Mutations in a minibinder against a Microbacterium 2'-5' RNA ligase family protein

The target is a 2'-5' RNA ligase family protein from Microbacterium.

Target sequence: MNAALICPVLAAEAVVERHRDQLDTSSEIGVPPHVTVIVPFALPDALDESLRAELAAVIASVSAFFVEFTDIGWFGEEVAWLRAADDSGFRALTSAVHHAFPDFPPYAGEYEDAVPHLTIGTAPPGTPATLRAATANIRSALPIRAVISEVHYGTYEDHAGSWRVLERLPLGSVAGERTAER

Starting binder sequence: MRELFNAPPYKRLRRRLRRAWRRWARTGSERARRNYERRLRELDEYEEANGIPSMGGLDLDVLLYAD

This is the structural model for those sequences.
Amino acid sequence: MNAALICPVLAAEAVVERHRDQLDTSSEIGVPPHVTVIVPFALPDALDESLRAELAAVIASVSAFFVEFTDIGWFGEEVAWLRAADDSGFRALTSAVHHAFPDFPPYAGEYEDAVPHLTIGTAPPGTPATLRAATANIRSALPIRAVISEVHYGTYEDHAGSWRVLERLPLGSVAGERTAER
Amino acid sequence: MRELFNAPPYKRLRRRLRRAWRRWARTGSERARRNYERRLRELDEYEEANGIPSMGGLDLDVLLYAD
Repeated sequence: MNAALICPVLAAEAVVERHRDQLDTSSEIGVPPHVTVIVPFALPDALDESLRAELAAVIASVSAFFVEFTDIGWFGEEVAWLRAADDSGFRALTSAVHHAFPDFPPYAGEYEDAVPHLTIGTAPPGTPATLRAATANIRSALPIRAVISEVHYGTYEDHAGSWRVLERLPLGSVAGERTAER
Repeated sequence: MRELFNAPPYKRLRRRLRRAWRRWARTGSERARRNYERRLRELDEYEEANGIPSMGGLDLDVLLYAD
């Protein structure tokens, strides 16, 4: 069993999902198009009610934000992903959670400056040709615009369809008193 | 948990998996694919034995590509 915090980006489904189905193993698990906030994260048994409330408060401390995915990013020639023009909201979410839950650094501490990204696919299991075809198709449909208003705390196994949302955690509202400063 | 993520044996397994995936990507060979799958099983076994939550299946792309 594994756990993660993600931002689902359902506005991207119409553009990317048929490509993800062939090129990205997270689609088989049942995870929608997403930007990861923290993986790996605490398993449900490690989070009592107090820690769950703290997680919710940390997420709510970040205001909901607008995002535009305007370009294709690459890790080497083998991983293609959607790049946000302004990724600061995603970075603020990851930073806030990491500060509050320091035992769970982003990507297990593998990278110092992980880039927020929405994965289209990898080669392998795809090929350079299938990645290039997918990215050419997707580029004609950019920009993809979304409002990021909640984080999902979910669990998954290595089996098809195993992704389960345990908690939907709202971000804070903009221009209001949602943050409990009062 | 941070200490488990930074343990030298775990970092070595992740690095070996990354190298195996890159070889499969470069060659496309059946032997390279089987070697990658073996390294993935070794990593999964280490994670289970040590109570380490896995990134497997969700964001393997970032685990596999550090550069």

Every structure here is modelled, and every binding outcome is a prediction drawn from those models, not a measurement.

The first variant puts valine in place of the binder's Leu64, and predicted binding is essentially unchanged. This loop leucine has no consistent contact with the target, and valine only grazes target Tyr111, so shortening the side chain probably costs little. Binder Asp59 also stops packing against target Val39, with no evident penalty. The starting design remains the parent, the best design so far and the basis for the next variant.

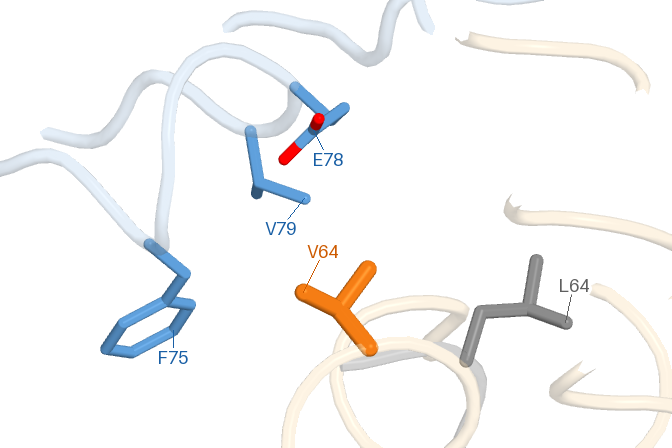
Valine (orange) in place of binder Leu64 (gray), with target Phe75, Glu78 and Val79 in blue. Here and below, any dashes link polar atoms that lie close in one sampled model; only those that persist from model to model count as bonds in the text.

With valine in place of Pro53, predicted affinity decreases sharply. The binder's proline rests against target Pro40, whereas the variant cannot be placed reliably on the target. Both residues are small and nonpolar, which suggests that what matters is the shape of the proline ring or the restraint it puts on the loop backbone.

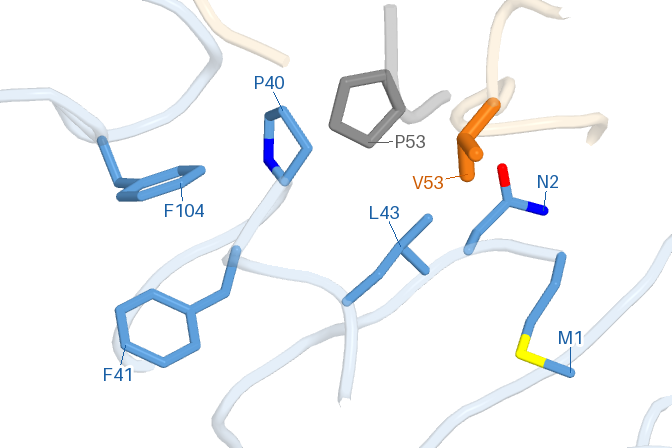
Valine in place of binder Pro53, shown with target residues including Asn2, Pro40, Phe41 and Phe104.

Valine in place of Leu63 has a neutral predicted effect and is not carried forward. The leucine only brushes target Tyr111, and valine makes no lasting contact, so there appears to be little packing to lose.

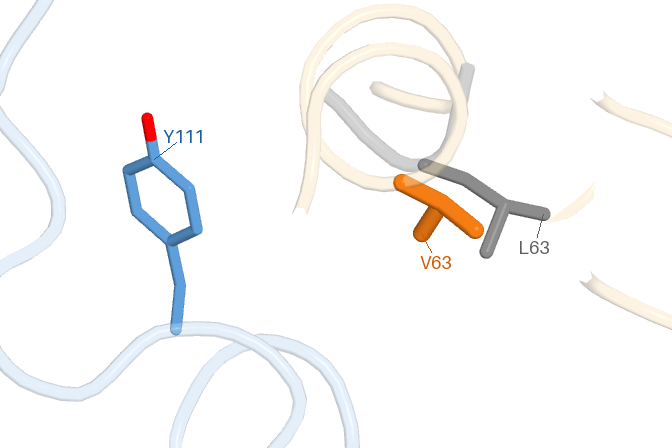
Valine in place of binder Leu63, with target Tyr111.

Arginine in place of Ala25 is predicted to destabilize the complex greatly. In the parent, this alanine on the binder's second helix lies against target Pro124, as do binder Trp21 and Trp24. The variant has no dependable binding geometry to inspect, but a long, charged side chain may fit poorly where a methyl group meets a proline ring.

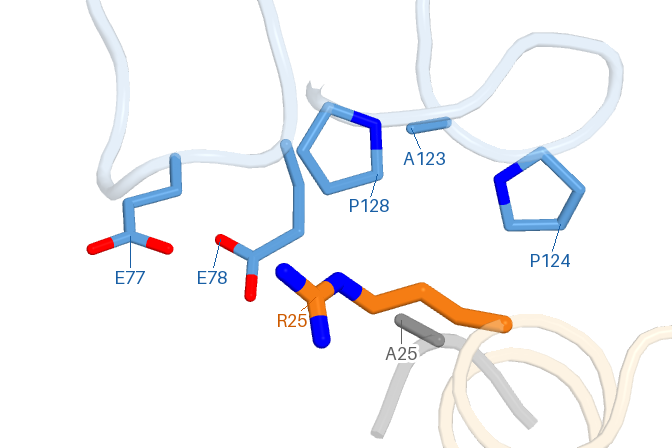
Arginine in place of binder Ala25, with target Glu77, Glu78, Ala123, Pro124 and Pro128.

The next variant combines asparagine in place of Arg14 with tyrosine in place of Ala25, and predicted binding is reduced. The parent's Arg14 forms a salt bridge with target Glu110, which neutral asparagine cannot reproduce, and tyrosine could crowd target Pro124. The modelled arrangement is uncertain, and either mutation or both could be responsible.

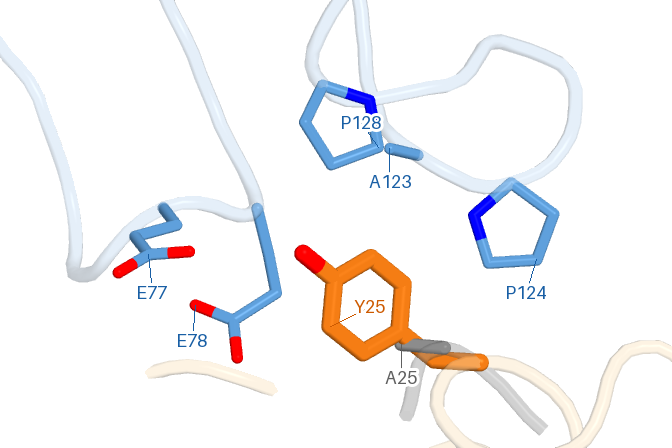
Tyrosine in place of binder Ala25, with target Glu77, Glu78, Ala123, Pro124 and Pro128.

Lysine in place of Arg2, together with tryptophan in place of Phe5, has a negative predicted effect. Both positions lie in the binder's first helix. Arg2 hydrogen-bonds to target His98 and the backbone of target Pro102, while Phe5 nestles among target Pro40, Phe104, Pro105 and Ala108. Lysine may bridge those polar partners less well, and tryptophan may be too large for the nonpolar patch. The variant yields no trustworthy contacts, and the two effects cannot be separated.

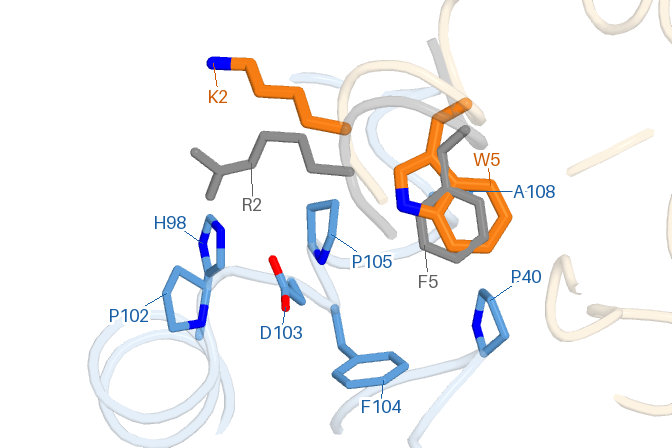
Lysine in place of binder Arg2 and tryptophan in place of Phe5, with target residues including Pro40, His98, Pro102 and Phe104.

Predicted affinity decreases with phenylalanine in place of Ala25. The alanine's contact with target Pro124 gives way to a poorly defined complex. Since an uncharged ring is disfavored as well as arginine, size is the likeliest shared problem, a reading that also fits the variant containing tyrosine.

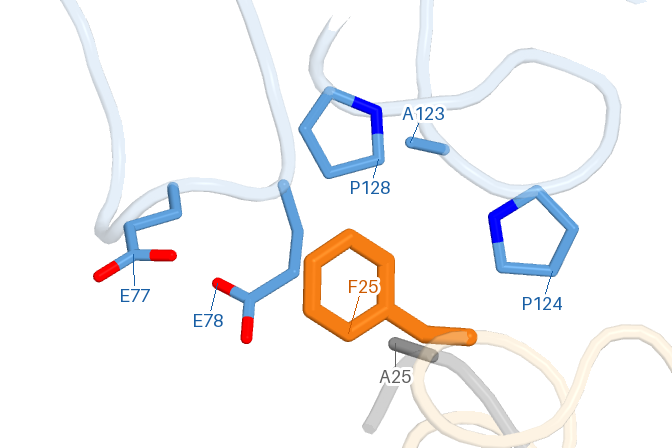
Phenylalanine in place of binder Ala25, with target Glu77, Glu78, Ala123, Pro124 and Pro128.

Lysine in place of Leu63 reduces predicted binding and leaves the binder's placement in doubt. The leucine's glancing contact with target Tyr111 does not explain this. Because valine is tolerated, the position may need nonpolar character more than a particular shape.

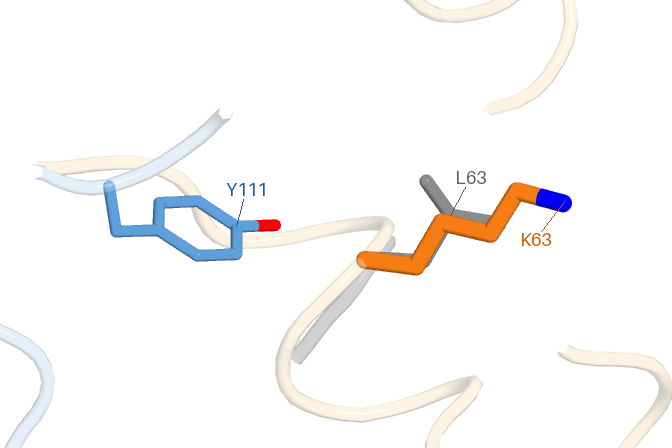
Lysine in place of binder Leu63, with target Tyr111.

With isoleucine in place of Tyr65, predicted binding is about the same. Tyrosine lies against target Phe75, Gly76 and Glu78 and hydrogen-bonds to that glutamate. Isoleucine keeps the Phe75 contact and trades the others for target Val79, so nonpolar packing seems able to make up for the hydrogen bond. The starting design is still the parent.

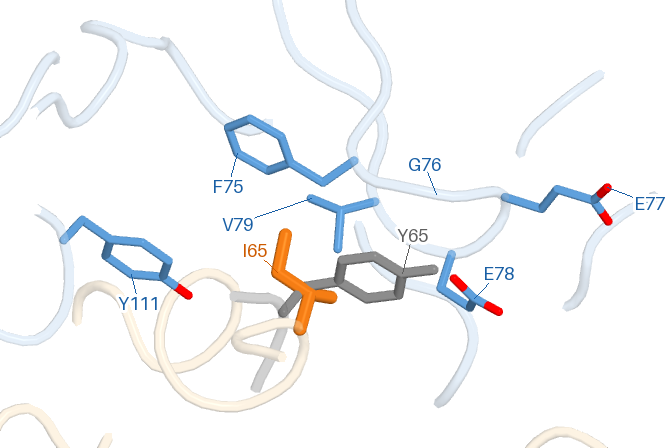
Isoleucine in place of binder Tyr65, with target residues including Phe75, Gly76, Glu78 and Val79.

Arginine in place of Phe5 is predicted to destabilize the complex. No convincing arrangement emerges for the variant, but the nonpolar surface of target Pro40, Phe104, Pro105 and Ala108 probably offers a charged group little compensation for leaving water.

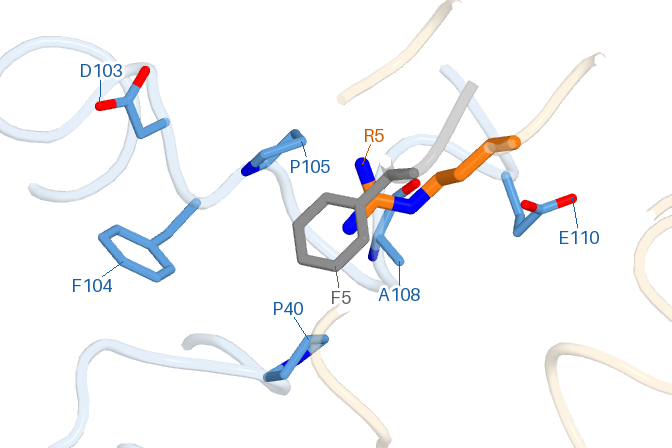
Arginine in place of binder Phe5, with target residues including Pro40, Phe104, Pro105 and Ala108.

With tryptophan in place of Val62 and leucine in place of Tyr65, predicted binding is improved. Trp62 keeps valine's packing against target Tyr107 and its backbone hydrogen bond to target Tyr111, but no longer packs against the latter. Leu65 retains target Phe75, gives up Gly76 and Glu78, and reaches target Tyr107, Tyr111 and His117, adding its own backbone hydrogen bond to Tyr111. A branched hydrocarbon plausibly suits this cluster of rings.

The interface shifts elsewhere too. Binder Trp21 meets target Thr122, and binder Arg22 gains a salt bridge with target Glu78. Binder Asp59 loses its hydrogen bonds to target Thr36 and Tyr107 and its contact with Val39, and now sits near the like charge of target Asp24. Neither mutation can be credited alone, and both pass into the new parent.

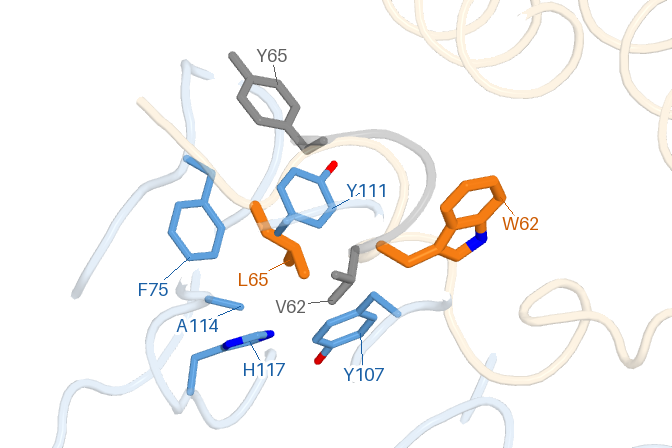
Tryptophan in place of binder Val62 and leucine in place of Tyr65, with the old binder laid onto the new pose beside target Phe75, Tyr107, Tyr111, Ala114 and His117.

On this parent, phenylalanine in place of Leu58 increases predicted affinity. The leucine touches target Val39, Tyr156 and Trp163, and its backbone hydrogen-bonds to that of target Ser26. Phenylalanine loses the hydrogen bond but keeps the packing and extends it to target Ala4, Ile6, Val31 and His34. The larger ring appears to fill a mostly hydrophobic pocket, partly lined by the target's strands, that leucine leaves incompletely occupied. This variant becomes the parent.

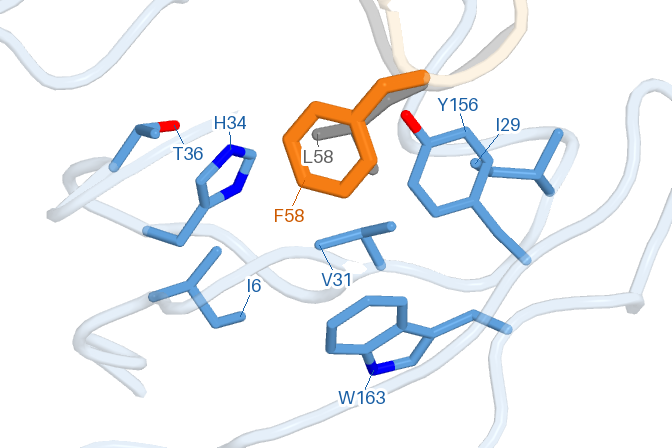
Phenylalanine in place of binder Leu58, with target residues including Ile6, Val31, His34, Tyr156 and Trp163.

For aspartate in place of Phe5, the predicted effect is strongly negative. The parent's ring covers target Pro40, Pro105 and Ala108, while the variant's contacts cannot be assigned with confidence. A short carboxylate would both remove hydrophobic surface and be costly to bury. With arginine also disfavored, this patch seems unsuited to either charge.

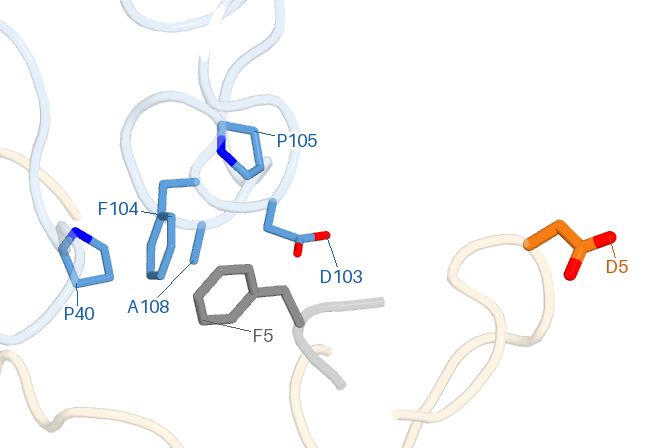
Aspartate in place of binder Phe5, with the variant laid onto the parent's pose beside target Pro40, Asp103, Phe104, Pro105 and Ala108.

Asparagine in place of Ser54 reduces predicted binding. Both residues hydrogen-bond through their backbone to target Asn2 and Tyr156, so the local contacts do not account for the loss. Binder Asp44 comes close to target Asp158, which could add repulsion, though that link is uncertain. The parent keeps its serine.

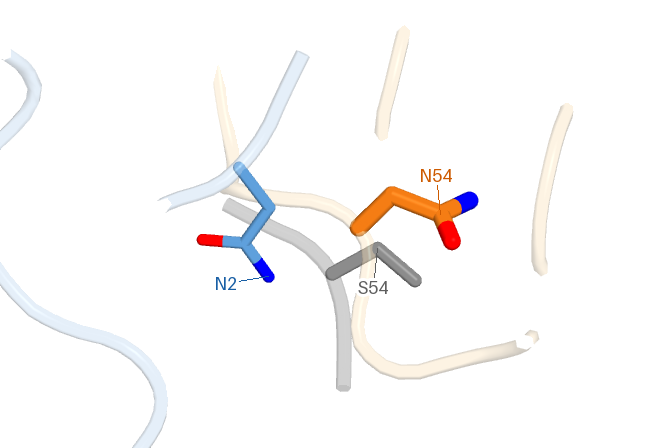
Asparagine in place of binder Ser54, with target Asn2.

Threonine in place of Gly56 is predicted to stabilize the complex greatly, and the mutation is kept. Neither residue holds a steady contact with the target, so direct interactions offer no explanation. Threonine allows fewer backbone conformations than glycine and may help hold the loop carrying Phe58 in a suitable shape.

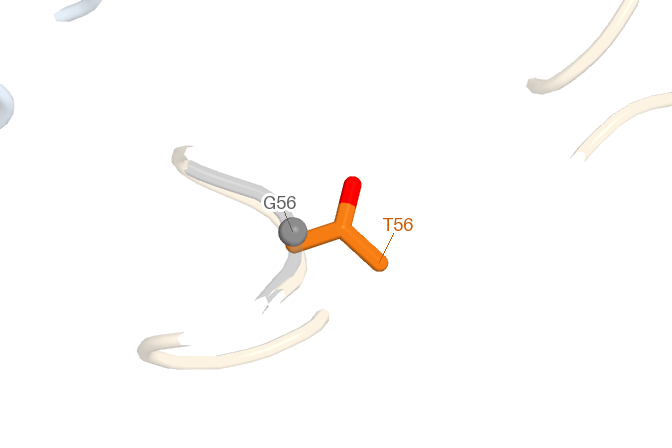
Threonine in place of binder Gly56, with no target residue close enough to be drawn.

This last variant is the best design overall. It carries Thr56, Phe58, Trp62 and Leu65, and its predicted binding is greatly improved over the start, with a confidently modelled interface.

Final binder sequence: MRELFNAPPYKRLRRRLRRAWRRWARTGSERARRNYERRLRELDEYEEANGIPSMTGFDLDWLLLAD

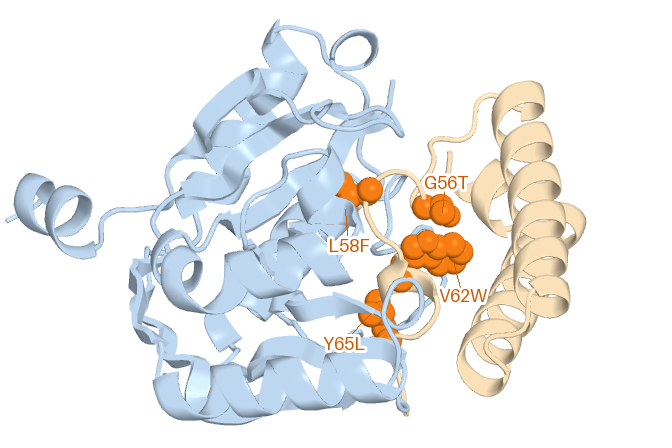
The whole final complex, with the target in pale blue, the binder in pale orange and the side chains that differ from the start as orange spheres.

The predictions favor a binder whose C-terminal loop presents well-fitted hydrophobic side chains. Phe58 occupies the pocket around target Ile6, His34 and Trp163, while Trp62 and Leu65, supported only as a pair, engage the region of target Phe75, Tyr107, Tyr111 and His117. Backbone hydrogen bonds to target Asn2, Tyr156 and Tyr111 accompany this packing. The loop does best with proline at 53, serine at 54 and threonine at 56, the last showing that a position without target contacts can matter a great deal.

On the binder's helices, the predictions favor phenylalanine at 5 against target Pro40 and Pro105, and a small residue at 25. The best model also has binder Trp21 and Trp24 against target Pro124, binder Arg2 bonded to target His98, and salt bridges from binder Arg14 and Arg18 to target Glu110 and from binder Arg22 to target Glu78, although no variant tests these individually. The changes to avoid, on these predictions, are charge at binder position 5, bulk at 25, valine at 53, asparagine at 54 and lysine at 63.